The target is a DUF7053 domain-containing protein from the fungal family Nectriaceae.

Target sequence: MGRSQCYATVAIPIPNHVSPEAVIAFIQTYRPILRHNPSIVSFEKVVSRFDAIGNDSFFGPWDDTVCTFQVREVITLAPGLTKDMSWPMIFQCIPDGIRFRGDAAVGVVAWNRMVVRPRQQVMSPCSSEGSTPSDVAEEWELLFESTVEANRLLMPFITGNTENFLRQICEGLVDEIGGAAFHKAT

The site is a largely hydrophobic surface formed by strands, loops and part of a helix. The binder is a 65-residue minibinder that lays two helices across it.

Starting binder: SFREEQERALARFKALFARNVREAQEDIAREGPESPEGKKLAAEAEIVQRFMADFFDELQEQIDQ

Predicted complex (target, then binder):
Amino acid sequence: MGRSQCYATVAIPIPNHVSPEAVIAFIQTYRPILRHNPSIVSFEKVVSRFDAIGNDSFFGPWDDTVCTFQVREVITLAPGLTKDMSWPMIFQCIPDGIRFRGDAAVGVVAWNRMVVRPRQQVMSPCSSEGSTPSDVAEEWELLFESTVEANRLLMPFITGNTENFLRQICEGLVDEIGGAAFHKAT
Amino acid sequence: SFREEQERALARFKALFARNVREAQEDIAREGPESPEGKKLAAEAEIVQRFMADFFDELQEQIDQ
Repeated sequence: MGRSQCYATVAIPIPNHVSPEAVIAFIQTYRPILRHNPSIVSFEKVVSRFDAIGNDSFFGPWDDTVCTFQVREVITLAPGLTKDMSWPMIFQCIPDGIRFRGDAAVGVVAWNRMVVRPRQQVMSPCSSEGSTPSDVAEEWELLFESTVEANRLLMPFITGNTENFLRQICEGLVDEIGGAAFHKAT
Repeated sequence: SFREEQERALARFKALFARNVREAQEDIAREGPESPEGKKLAAEAEIVQRFMADFFDELQEQIDQ
């Protein structure tokens, strides 16, 4: 088998003071995802190509939410040893968030989905007091799923920090929208 | 030294990649190198090996500067 896949997923609770609709709208602007990616140093919106998504069932039918960025990343292998690389990332909205694909060098492909969804633990142990559900466990979470496919020769270089990378992006997003929106309102 | 640490890091990456290549060669041998699947695996591996060789050369140039 010449190619293999690596799957990673992270879920971060959304603070209860932030509406799930606000988080969805925020991530659907796309740029926050790129801004919170620690290896991305710059990005530029470019013309989207119909043939880039037409043969990939990961995407839905072409619509006006399809957006492509040329992304520049600087990967640090060791202190003073870096690789500057650039590739396209193609975004599309879905009802509860976004999906996006990165087409990196030498056939490396990453399919990603970021959505807001209810958490399965929305039960209050103190509901009998009749007061408020106020500071119970968070009701909503931000889910980030990623599948990377590459030649097996490359996979050990790719898989080492994938989950940590996803978590860093998600935590940055939640901190940005939760901190700015809530603390300034009070 | 700083340069010596860079040389060791690059050597580790090269060694890891060389191991991956040996494992891929064993897979090609198991498929039969003249079979359609073996030829496909070899061709794909060659493309990646060429990319990585250029990449390692570039990193060595960074060290030498």

On the target, the site includes strand residues L77, L81, K83 and N151, loop residues M1, P79, V106 and R152 to L154, and helix residues P156 and F157. All structures and effects described here come from computation, with none measured by experiment. Each mutant is made from, and compared with, the best design so far, called the incumbent.

## Mutant 1

Binder N20, in helix 1, rests against target L153 and hydrogen-bonds to its backbone. What does N20L do?

Predicted affinity rises sharply, and this mutant becomes the incumbent. Leucine gives up the hydrogen bond but keeps L153 and reaches target P156, while binder Q6 moves its hydrogen bond from the backbone of target P79 to that of G80. Covering this nonpolar patch is probably worth more than the lost bond.

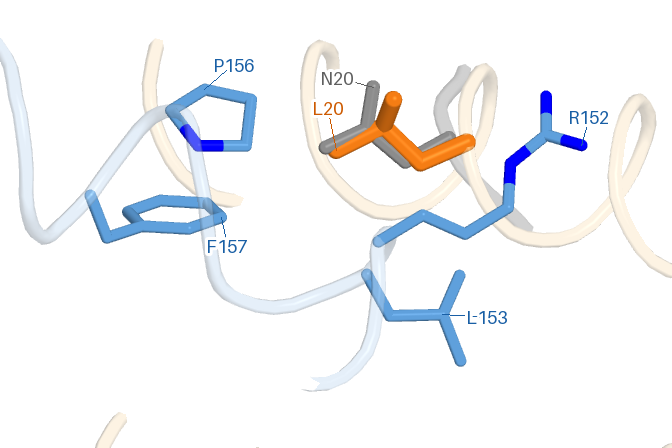
N20L near target R152, L153, P156 and F157, with the old side chain gray, the new one orange and target residues blue. Dashes in these pictures mark polar contacts in a single prediction; only those that persist from model to model count as bonds in the text.

## Mutant 2

Binder A24, a turn further along, only grazes target L153. How does A24I fare?

It scores far below the incumbent. The binder shifts, I24 merely brushes target N151, and binder F17 and L20 lose hydrophobic contacts. There seems to be too little room here for a bulky, branched side chain.

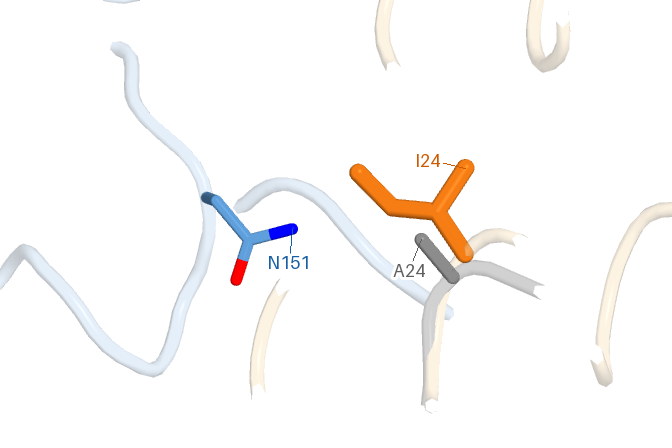
A24I near target N151, with the old binder laid onto the new pose.

## Mutant 3

Binder E31, late in helix 1, has no consistent target contact. Does E31Y matter?

The edit is predicted to be harmless but brings no gain, so the incumbent stays. Tyrosine finds no steady partner either, which likely explains the tie.

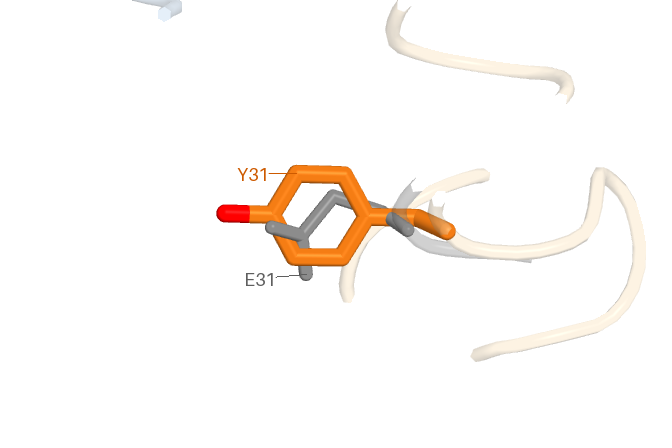
E31Y, with no target residue close enough to be drawn.

## Mutant 4

Binder F51, in helix 2, lies against target A105 and V106. What follows from adding a hydroxyl with F51Y?

Predicted affinity is about unchanged, and the edit is not kept. Tyrosine meets the same residues, suggesting that the shared ring does the work.

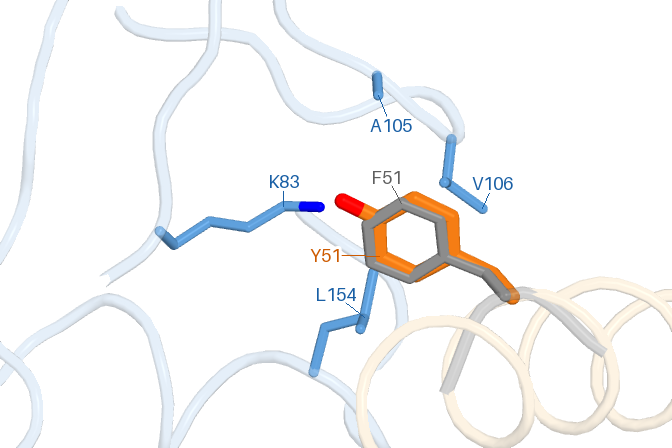
F51Y near target K83, A105, V106 and L154.

## Mutant 5

In helix 2, binder L41 touches target M1, and binder V48 nestles among target N151, L153 and L154. What is expected of L41W + V48Y?

The pair is expected to reduce affinity. W41 adds target G2, while Y48 trades valine's packing for a hydrogen bond to N151. The binder moves, and its F17 leaves target L153 and F157. Crowding at position 48 is plausible, though neither edit is tested alone.

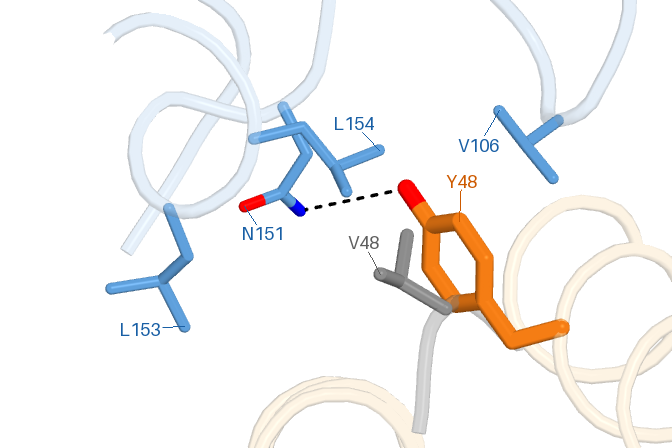
V48Y near target V106, N151, L153 and L154.

## Mutant 6

Binder F13, in helix 1, contacts target L77 and F157. How does F13M compare?

It scores level with the incumbent, which stays. Methionine holds the same contacts, so a flexible hydrophobic chain can apparently stand in for the ring.

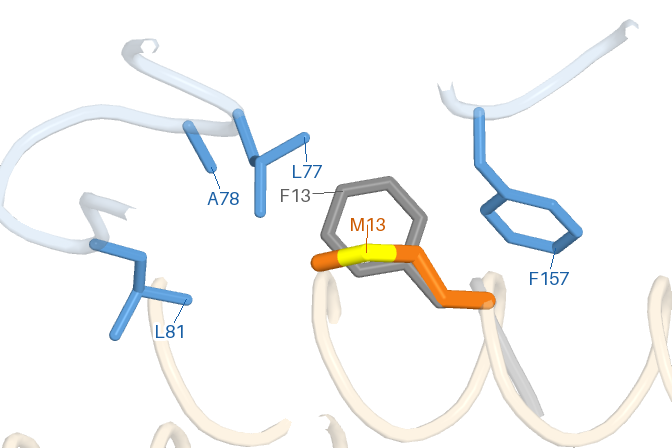
F13M near target L77, A78, L81 and F157.

## Mutant 7

Binder F55, in helix 2, lies across target L77 and K83. What happens with F55N?

Predicted affinity falls steeply. Asparagine hydrogen-bonds to K83 but loses L77, and the binder settles differently, pulling its F17 off target L153 and F157. A polar bond seems a poor substitute for hydrophobic cover over L77.

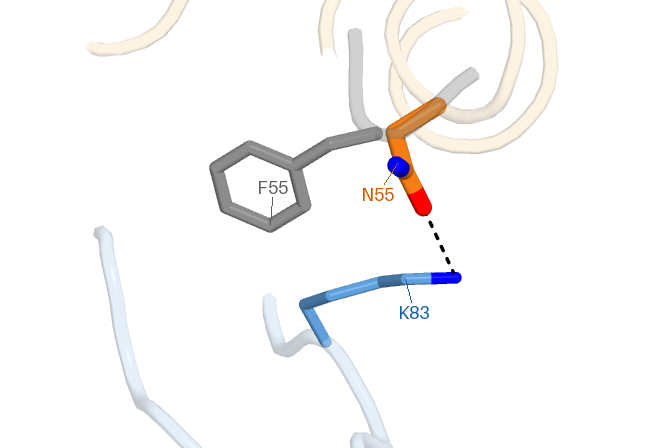
F55N near target K83, with the old binder laid onto the new pose.

## Mutant 8

In helix 1, binder F17 sits against target L153 and F157, and binder A24 skims L153. What is the effect of F17Q + A24G?

This mutant is inferior by the score. Q17 retains only F157, G24 has no steady contact, and binder L41 parts from target M1. Lost hydrophobic packing and glycine's tendency to loosen helices could both contribute.

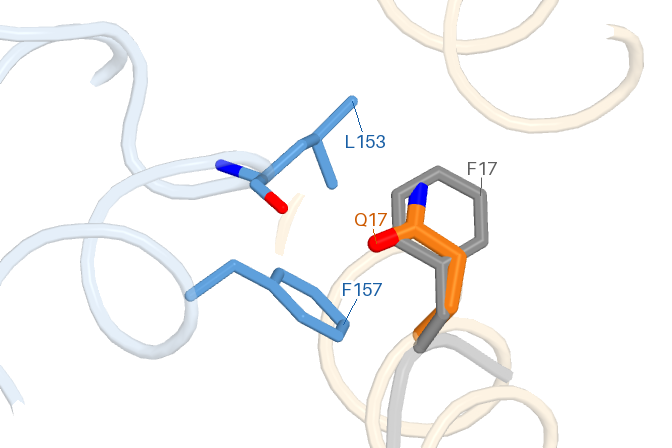
F17Q near target L153 and F157.

## Mutant 9

Binder E7, in helix 1, has no lasting target contact, and binder I47, in helix 2, just reaches target V106. Where does E7A + I47E rank?

It is about equal by the score and is not carried forward. A7 remains unengaged, while E47 leans on V106. Both positions probably lie outside the core of the interface, where a charge can stay solvated.

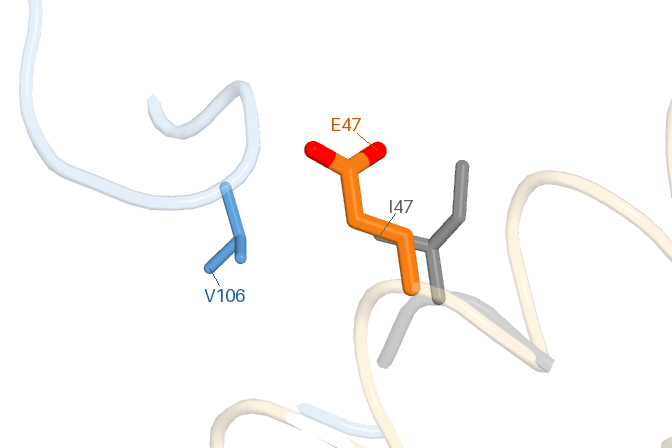
I47E near target V106.

## Mutant 10

Binder F2, at the start of helix 1, touches target P79, and binder L59, in helix 2, meets target L77 and L81. What comes of F2W + L59F?

The pair is predicted to be very harmful. W2 keeps P79, F59 adds target T82 and K83, and binder Q6 loses its hydrogen bond to target G80. These contacts do not readily explain so large a drop, though either larger side chain might strain the fit.

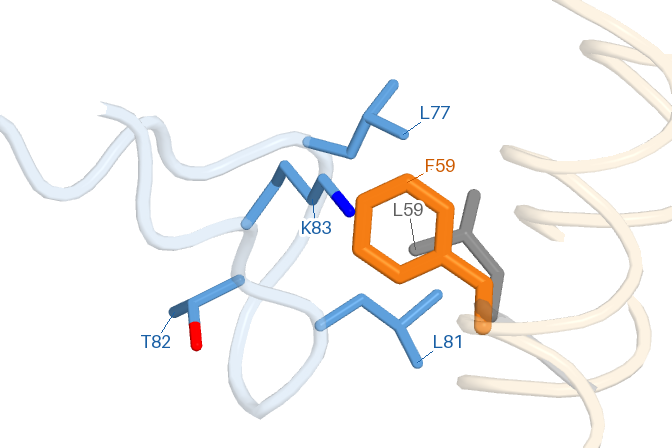
L59F near target L77, L81, T82 and K83.

## Mutant 11

Binder L16, in helix 1, contacts target F157, while binder V48 faces target N151, L153 and L154. How does L16V + V48Q perform?

It scores below the incumbent. Both new residues keep the old partners, so the contacts alone give no explanation. Glutamine may be costly to bury beside leucines, and valine suits a helix less well than leucine does.

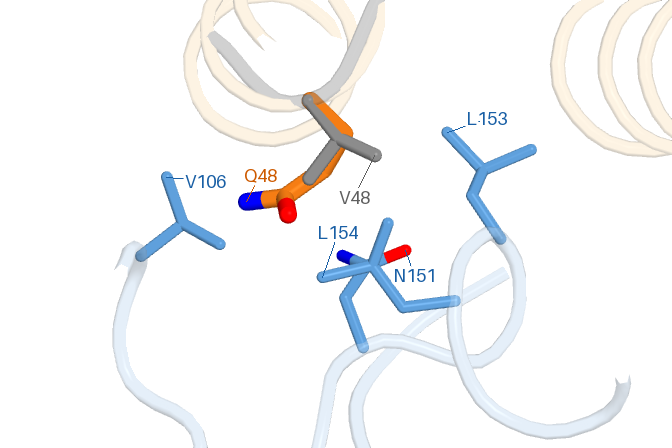
V48Q near target V106, N151, L153 and L154.

## Mutant 12

Binder F13 touches target L77 and F157, and binder F55 touches target L77 and K83. What does F13M + F55L do?

The pair is expected to enhance affinity, and both edits join N20L in the new incumbent. The contact partners are unchanged. Because F13M alone makes little difference, the gain points to F55L, by itself or in concert with methionine. Leucine may fit more comfortably while preserving the cover over L77 that asparagine loses.

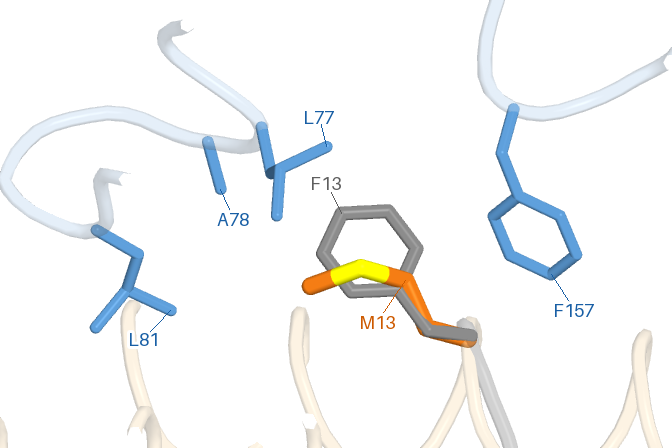
F13M near target L77, A78, L81 and F157.

## Mutant 13

Binder F2 rests on target P79, and binder L41 on target M1. Does F2I + L41K change anything?

Predicted affinity holds about steady, and the incumbent stays. I2 loses its hold on P79, while K41 still reaches M1, perhaps through its aliphatic stem. Neither original side chain appears essential.

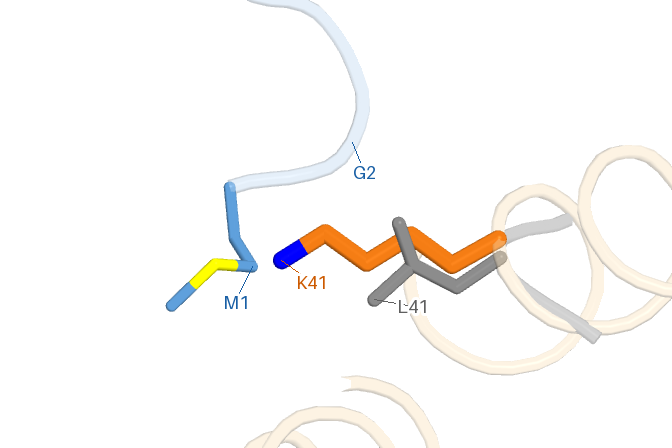
L41K near target M1 and G2.

## Mutant 14

Binder E23, in helix 1, lightly touches target R152, and binder I63, near the end of helix 2, contacts target L81. What results from E23D + I63V?

The shorter side chains are predicted to be harmless, though they are not adopted. D23 has no steady partner, and V63 only grazes L81. These edge contacts probably contribute little.

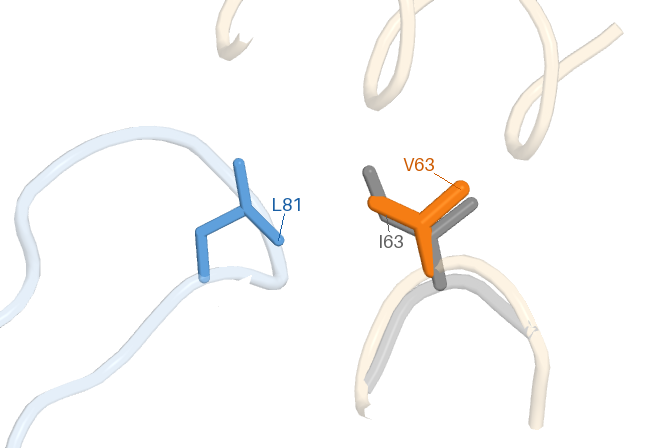
I63V near target L81.

## Mutant 15

Binder V48 sits among target N151, L153 and L154, and binder L55 against target L77 and K83. How does V48F + L55D turn out?

It is far inferior by the score. F48 exchanges L153 for target V106, and D55 forms a salt bridge with K83 but abandons L77. The binder shifts, taking its M13 and F17 off target F157. Bulk at position 48 and charge at position 55 are both plausible causes, in line with the earlier mutants there.

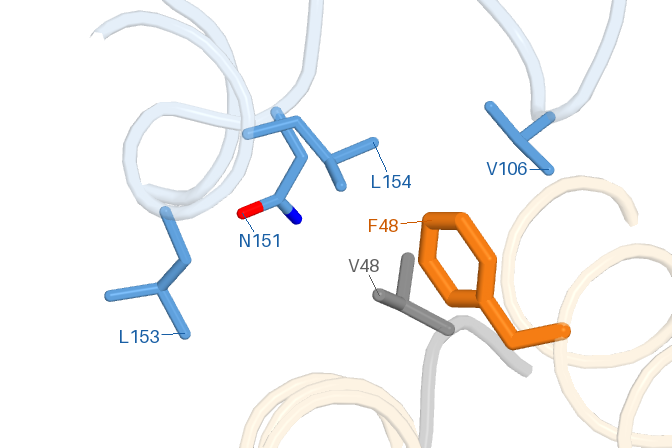
V48F near target V106, N151, L153 and L154.

## Mutant 16

In the current incumbent, binder E31 lies against target M1. What does E31Y do in this setting?

It scores about even with the incumbent and is not kept. Tyrosine makes only glancing contact with M1, so the target's chain end seems to offer the ring little.

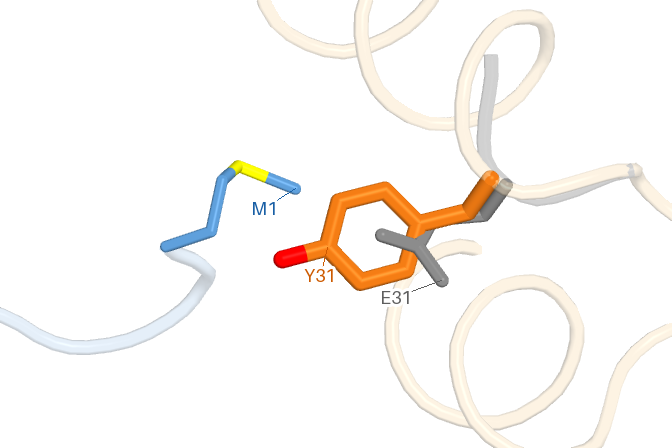
E31Y near target M1.

## What this target wants

The best design overall is mutant 12, which carries F13M + N20L + F55L. It scores far above the start, and its interface is predicted with confidence.

Final binder: SFREEQERALARMKALFARLVREAQEDIAREGPESPEGKKLAAEAEIVQRFMADLFDELQEQIDQ

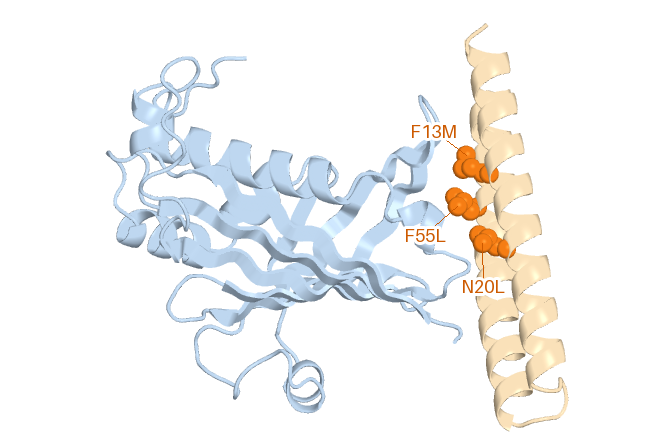
The whole final complex, with the target pale blue, the binder pale orange and the side chains that differ from the start as orange spheres.

The predictions favor a continuous hydrophobic face across both binder helices. On helix 1, that means leucine at position 20 against target L153 and P156, and methionine or phenylalanine at 13 against target L77 and F157, with binder L16 and F17 retained beside them. On helix 2, they favor a compact valine at 48 by target L153 and L154, an aromatic ring at 51 over target A105 and V106, and leucines at 55 and 59 over target L77. The support for positions 16, 17, 48 and 59 comes only from paired edits.

Around this core, the modelled complex has salt bridges from binder D27 to target R152 and from binder E58 to target K83, plus a hydrogen bond from binder Q62 to the backbone of target T82, although no mutant tests their value. Binder positions 2, 7, 23, 31, 41, 47 and 63 each tolerate at least one substitution.

The predictions disfavor bulk at binder position 24 and a short polar side chain at 55, even one that bonds to target K83. Less certainly, they also disfavor aromatic rings at 48 or 59 and glutamine at 17 or 48. Nonpolar side chains that fit the available space appear to serve this target better than ones that simply reach more of it.